# Side-chain swaps in a nanobody against a Porphyromonas DUF721 protein

The starting design was a 126-residue nanobody (VHH), modelled with its CDR2 and CDR3 loops against a largely helical face of a DUF721 domain-containing protein from Porphyromonas.

Target sequence: MKRRYTSDKIDKVLQDATEEVSLLSAVKRYSDVYEAWLLSPLSQGLTESVEISFEGDDTILIICKSSVVWHRLNLSKESLRELFDETMREHGIKKIELKRV

Starting nanobody: QVQLVESGGGLVQAGDSLRLSCAASGRTNSRTVYGWFRQALGKEREFVAVISVRSGLTYYTDSVKGRFTISRDNAKNTVYLQMNSLKPEDTAVYYCARGTISERSNFPNPDDVDYWGQGTQVTVSS

Structure prediction before any mutation:
């Protein structure tokens, strides 16, 4: 009688490979978005006041550590979308959200 | 030893295209960026465009978006600036530049550039 675990073993190998690809993709996404931030003039003087994160698969979260920084970036929303435009298209990101701590 | 040698400048008419080249030497790493700045007579040197060696990511100053394209040939370590729909306002000396991505520097600021080329003149007549 042939064991059913042949299919289960194949499934585990595929799951492990999928998880590794997903991790590498998340690291690349973060690296690309953070690099785009650092290359723009908007990041000058703000490195310690802003944290870049993600919500789900489609949203960049810009976490502002003060109300002054939040307001400054809120007035610059068009510039934020423009600086991330290329990385958003590459990674399937749809939205940018500003969040206050 | 890093050296940057620009070429491809010249006199053209408004609406023309021109491609600048920058032959770069020296080793690069994952934080290396290349870019172009320009300086019109009597004005400060200003940022035009940047490209990342690691990702190929680009960024442009507003006045050239949609008209200029920065690119890099990885094998030749040559950086290009394709300039389309040129305007008299684009008249300047164009400088190739190299910098490093870091949290303490901002490449669009010319004070944070590590190496400069000697420049190539672009003149756009009306």

All structures and binding effects described here were computed, not measured. Numbering is sequential along each chain, and residues belong to the nanobody unless marked as the target's.

In CDR2, S52, R54 and S55 converged on target E35, while L57 and Y59 lay against neighbouring surface. In CDR3, I101 covered target L38 and L39, E103 reached target Y34 and T47, and N106 met the loop around target Q44. Framework K65 formed a salt bridge with target E82. Each mutant was built on and compared with the current lead, initially this design.

## S52→V, R54→G and G56→D

S52 hydrogen-bonded to target E35, R54 formed salt bridges with target D32 and E35, and G56 grazed target E86. Predicted binding was greatly reduced, and the mutant could not be placed reliably. Removing two partners of an acidic patch while adding a carboxylate nearby probably spoiled the charge match.

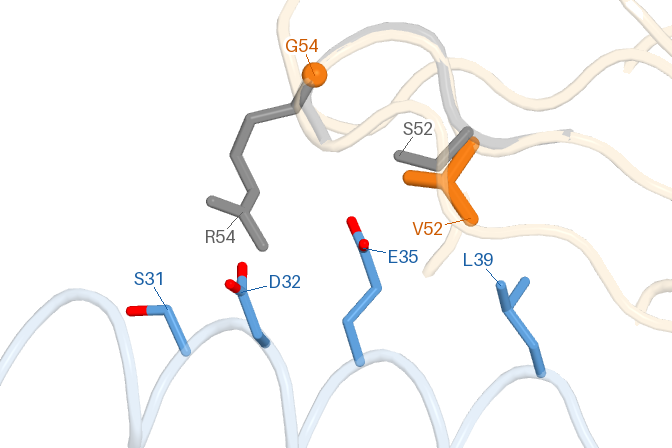
R54→G and S52→V overlaid on the earlier pose, with old side chains gray, new ones orange, and target S31, D32, E35 and L39 blue. In every panel, a dashed line is a polar contact in that particular model; the discussion ignores those that don't recur across predictions.

## R54→E, Y59→R and E103→I

R54 paired with the target's acids, Y59 rested on target S40, P41 and L83, and E103 hydrogen-bonded to target Y34 and T47. The mutant ranked far worse and gave no dependable pose. Charge reversal at 54 was a plausible cause, although the other swaps may have contributed.

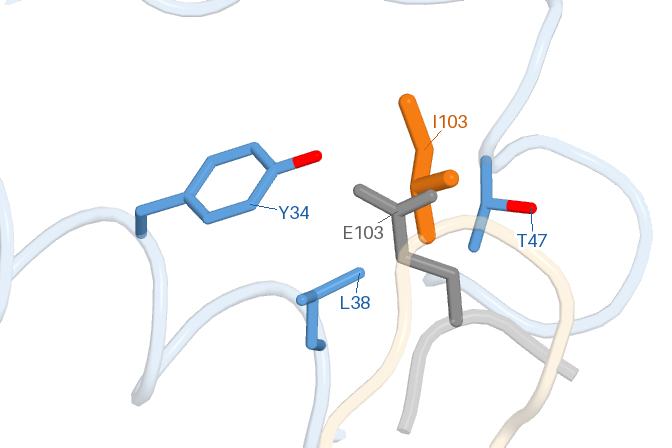
E103→I beside target Y34, L38 and T47.

## G56→Y

G56, in CDR2, made only glancing contact with target E86. This single swap was predicted to weaken binding severely, leaving the pose uncertain. The loop may need glycine's backbone freedom or lack room for a ring.

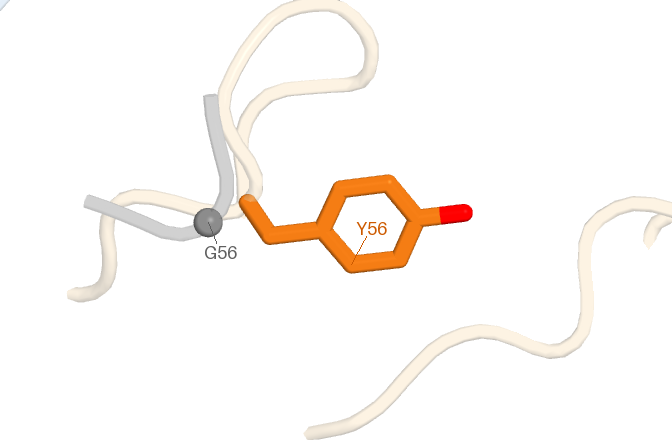
G56→Y, with no target residue near enough to draw.

## L57→N, T100→I and P108→Q

L57 lay against target A36, E86 and T87, P108 touched target L39, and T100 had no lasting contact. Predicted binding was essentially unchanged, so the starting design remained the current lead. N57 hydrogen-bonded to target E35 and the target D32 backbone, and Q108 to the target L39 backbone. These bonds may have been offset by lost packing or a cost of I100.

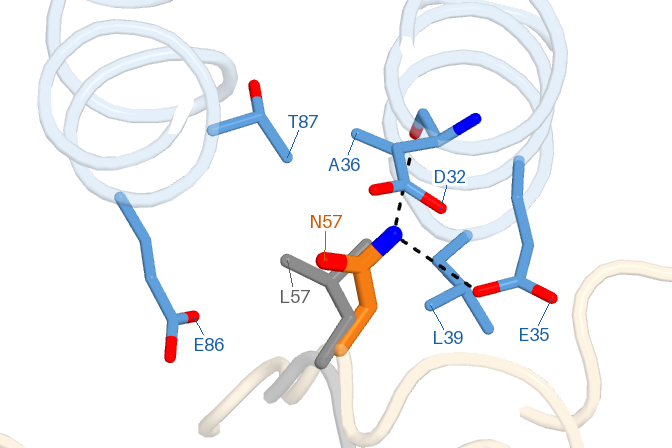
L57→N among target D32, E35, A36, E86 and T87.

## L57→N, I101→V and P108→Q

The same swaps at 57 and 108 came with a shortening of I101, which touched target E35, L38 and L39. Predicted binding improved, and the mutant became the current lead. N57 and Q108 made the same hydrogen bonds, with N57 adding one to target T87, while V101 still covered both leucines. The difference from the preceding mutant pointed to valine at 101, threonine at 100, or both.

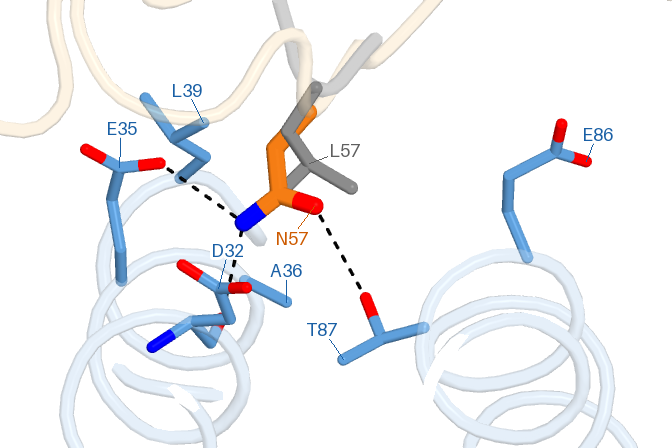
L57→N with target D32, E35, A36 and T87.

## N106→H

In the current lead, N106 of CDR3 leaned on target L39 and Q44. Histidine was predicted to strengthen binding and was carried forward. H106 itself touched only target Q44, but V101 gained contact with target E35 and Q108 with target P41. The ring may have seated CDR3 more snugly.

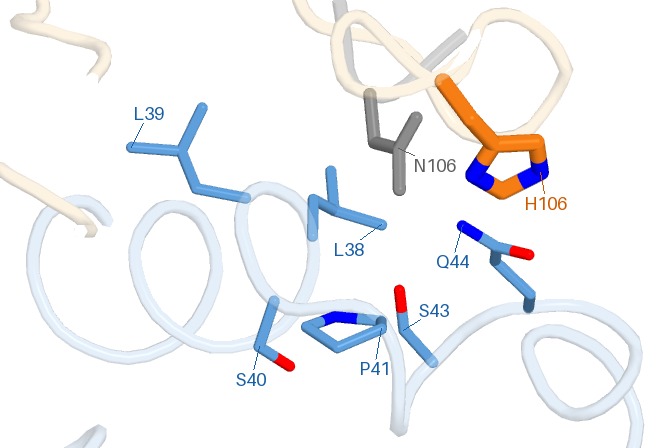
N106→H near target L39, P41 and Q44.

## N57→I, H106→P and Q108→G

N57 hydrogen-bonded to target D32 and E35, H106 touched target Q44, and Q108 bonded to the target L39 backbone. The mutant was predicted to bind far more weakly. I57 merely rested against target D32 and A36, P106 had no stable contact, and G108 only brushed target Q44. Losing hydrogen bonds from both loops probably loosened the interface.

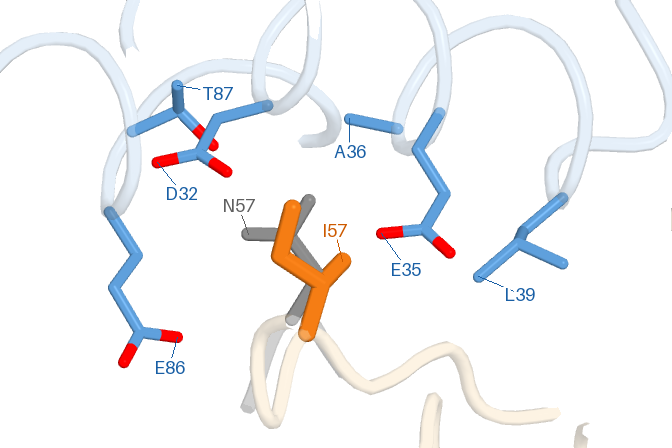
N57→I beside target D32, E35 and A36.

## R104→D, H106→F and D112→N

Of these CDR3 residues, only H106 had a steady partner, target Q44. The mutant ranked better and became the current lead with all three swaps. F106 spread across target S40, P41 and Q44, while Q108 let go of target P41. An aromatic face against proline was a likely benefit, although D104 and N112, still without steady contacts, could have acted indirectly.

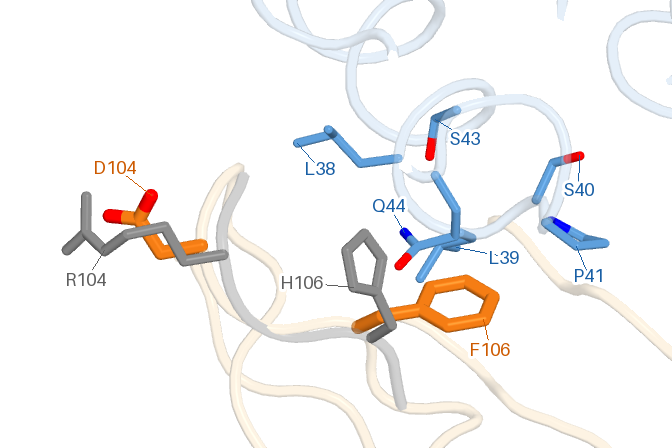
H106→F and R104→D, with target S40, P41 and Q44.

## V33→S, S52→T and Y59→N

V33 of CDR1 skimmed target L39, S52 bonded to target E35, and Y59 covered target L39, S40 and P41. The swaps were predicted to diminish binding sharply. The pose shifted, with T52 keeping its bond and N59 bonding to the target L39 backbone. That polar contact probably could not replace the ring's broad packing.

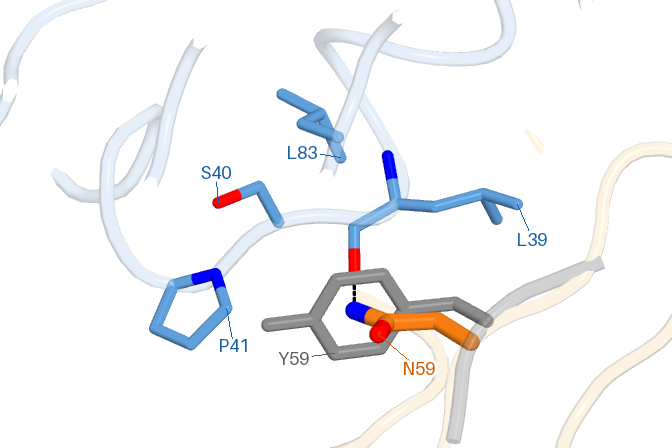
Y59→N near target L39, S40, P41 and L83.

## N57→A, T58→N and V101→F

N57 bonded to target D32 and E35, T58 grazed target E86, and V101 sat against target E35, L38 and L39. This combination ranked far worse. A57 lost the hydrogen bonds, and F101 reached no new partners. V50 and Y59 both lost contact with target L39, suggesting that the larger side chain crowded its neighbours.

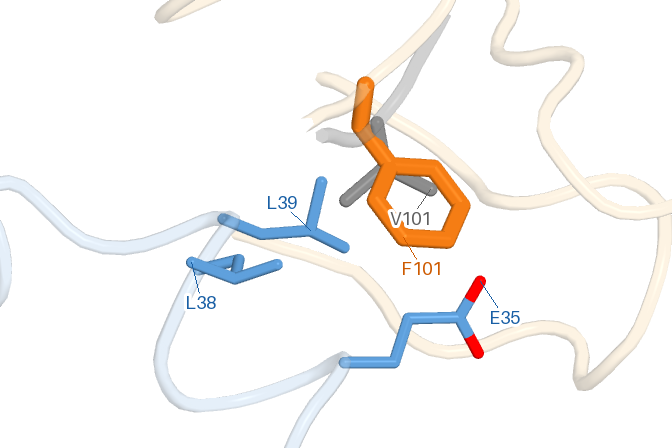
V101→F against target E35, L38 and L39.

## S30→G, R54→K and N57→D

S30 of CDR1 lightly touched target E35, while R54 and N57 each engaged target D32 and E35. Predicted binding was much reduced, and no trustworthy pose emerged. D57 probably repelled the target's acids, and lysine may not have reproduced arginine's hydrogen-bonding geometry.

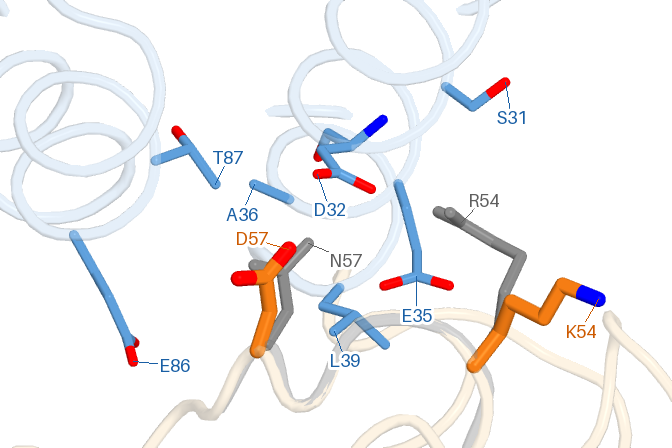
N57→D and R54→K overlaid on the earlier pose, near target S31, D32 and E35.

## S52→T, R54→S and S55→L

Both serines hydrogen-bonded to target E35, and R54 bridged target D32 and E35. The mutant was predicted to bind much more weakly. T52 and S54 bonded to target E35, but the salt bridges were gone and L55 lay against both acids. Covering carboxylates with hydrocarbon while removing their countercharge was probably costly.

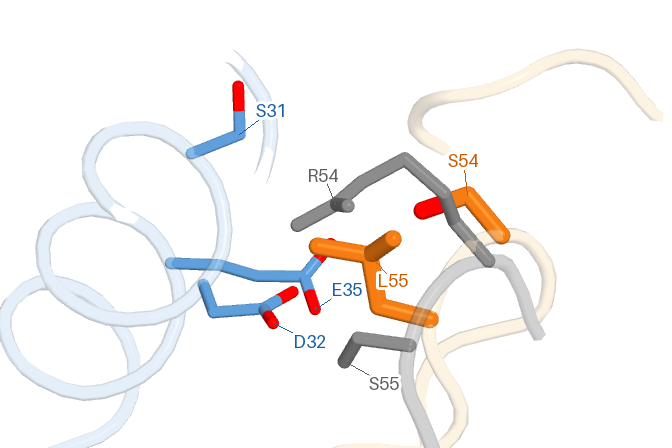
R54→S and S55→L beside target S31, D32 and E35.

## N57→Y, V101→R and F106→Q

N57 bonded to target D32 and E35, V101 touched target E35, L38 and L39, and F106 covered target S40, P41 and Q44. Together the swaps were predicted to weaken binding greatly. Y57 hydrogen-bonded to target D32 and E90, R101 formed a salt bridge with target E35, and Q106 bonded to target S43. These polar gains apparently did not repay the packing lost between 101 and target L39, and between 106 and target P41.

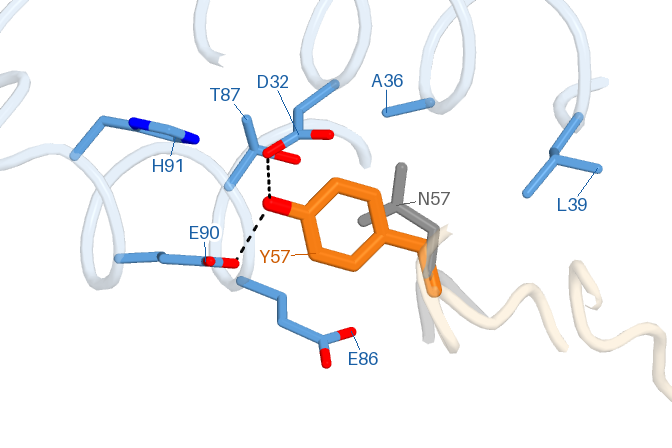
N57→Y among target D32, E86, T87 and E90.

## R54→Y, T58→H and Y59→T

R54 paired with target D32 and E35, T58 skimmed target E86, and Y59 spanned target L39 to P41. The mutant ranked far worse than the current lead. H58 gained a hydrogen bond to target E86, but Y54 only brushed target K28 and T59 kept only target L39. The lost salt bridges and ring packing likely outweighed the new bond.

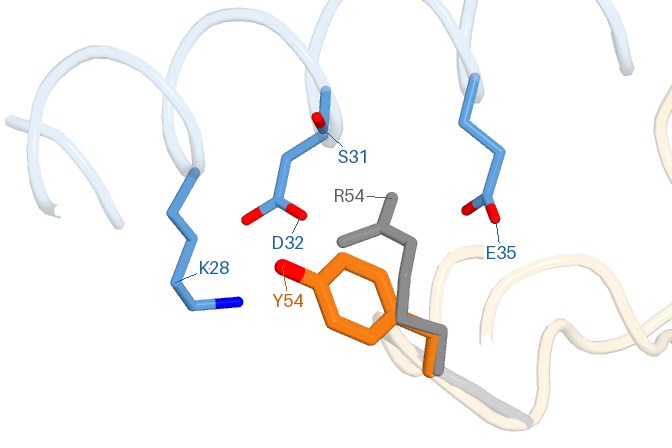
R54→Y with target K28, S31, D32 and E35.

## Y59→P

Y59, lying over target L39, S40 and P41, was swapped alone. Predicted binding was strongly reduced. P59 touched only target L39, which V50 and V101 no longer reached. The tyrosine appeared to support this whole patch, although proline may also have distorted the backbone.

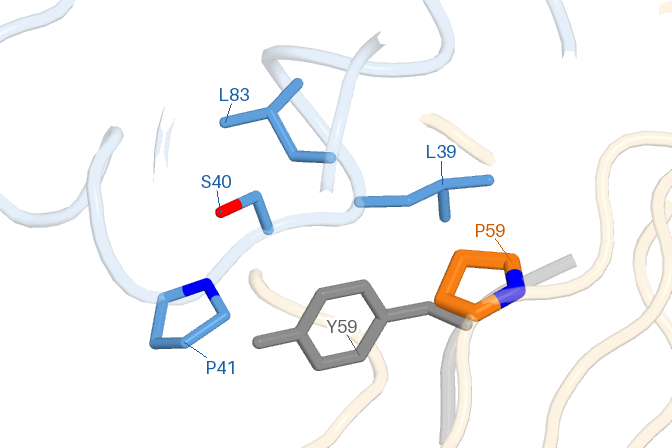
Y59→P beside target L39, S40, P41 and L83.

## Q108→V

Q108 hydrogen-bonded to the target L39 backbone. Valine was predicted to diminish binding, though less drastically than the preceding swap. V108 rested on target P41 but lost the bond, suggesting that the amide was worth more here than a small hydrophobic contact.

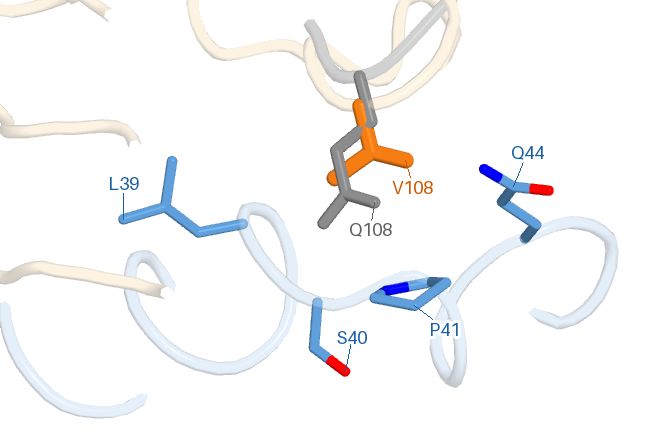
Q108→V near target L39, S40, P41 and Q44.

## E103→R, F106→G and Q108→A

E103 bonded to target Y34 and touched target L38 and T47, F106 covered the target P41 region, and Q108 bonded to target L39. The mutant was predicted to bind far more weakly. R103 made only a backbone hydrogen bond to target T47, G106 and A108 scarcely reached the surface, and V101 lost target E35 and L39. The combined losses probably released much of CDR3.

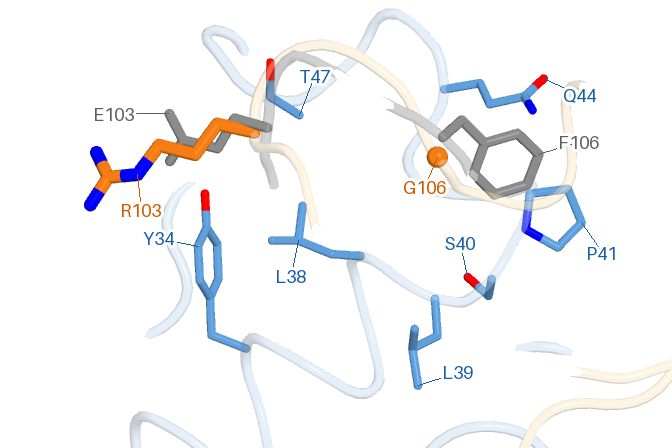
E103→R and F106→G with target Y34, L38, P41, Q44 and T47.

## The final design and what the predictions favored

The best design overall carried L57→N, I101→V, R104→D, N106→F, P108→Q and D112→N. It ranked far better than the start, and its interface was modelled with confidence.

Final nanobody: QVQLVESGGGLVQAGDSLRLSCAASGRTNSRTVYGWFRQALGKEREFVAVISVRSGNTYYTDSVKGRFTISRDNAKNTVYLQMNSLKPEDTAVYYCARGTVSEDSFFQNPDNVDYWGQGTQVTVSS

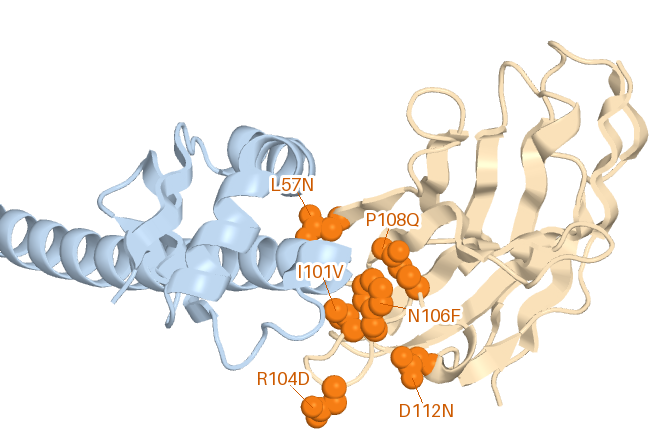
The final complex, with the target pale blue, the nanobody pale orange and side chains differing from the start as orange spheres.

At acidic target D32 and E35, the predictions favored arginine at 54 surrounded by small hydrogen-bond donors: S52, S55 and N57. Over target L38 to Q44, they favored a compact valine at 101, aromatic rings at 59 and 106, and a glutamine at 108 that reached the target backbone. E103 against target Y34 and K65 against target E82 completed the interface.

Single swaps supported G56, Y59, Q108 and a ring at 106; the other preferences were inferred from combinations. The predictions argued against acids at 54, 56 or 57, bulk at 56 or 101, and any tested replacement of R54. Mutants that gave up the salt bridges or aromatic packing ranked far worse, even when they gained hydrogen bonds.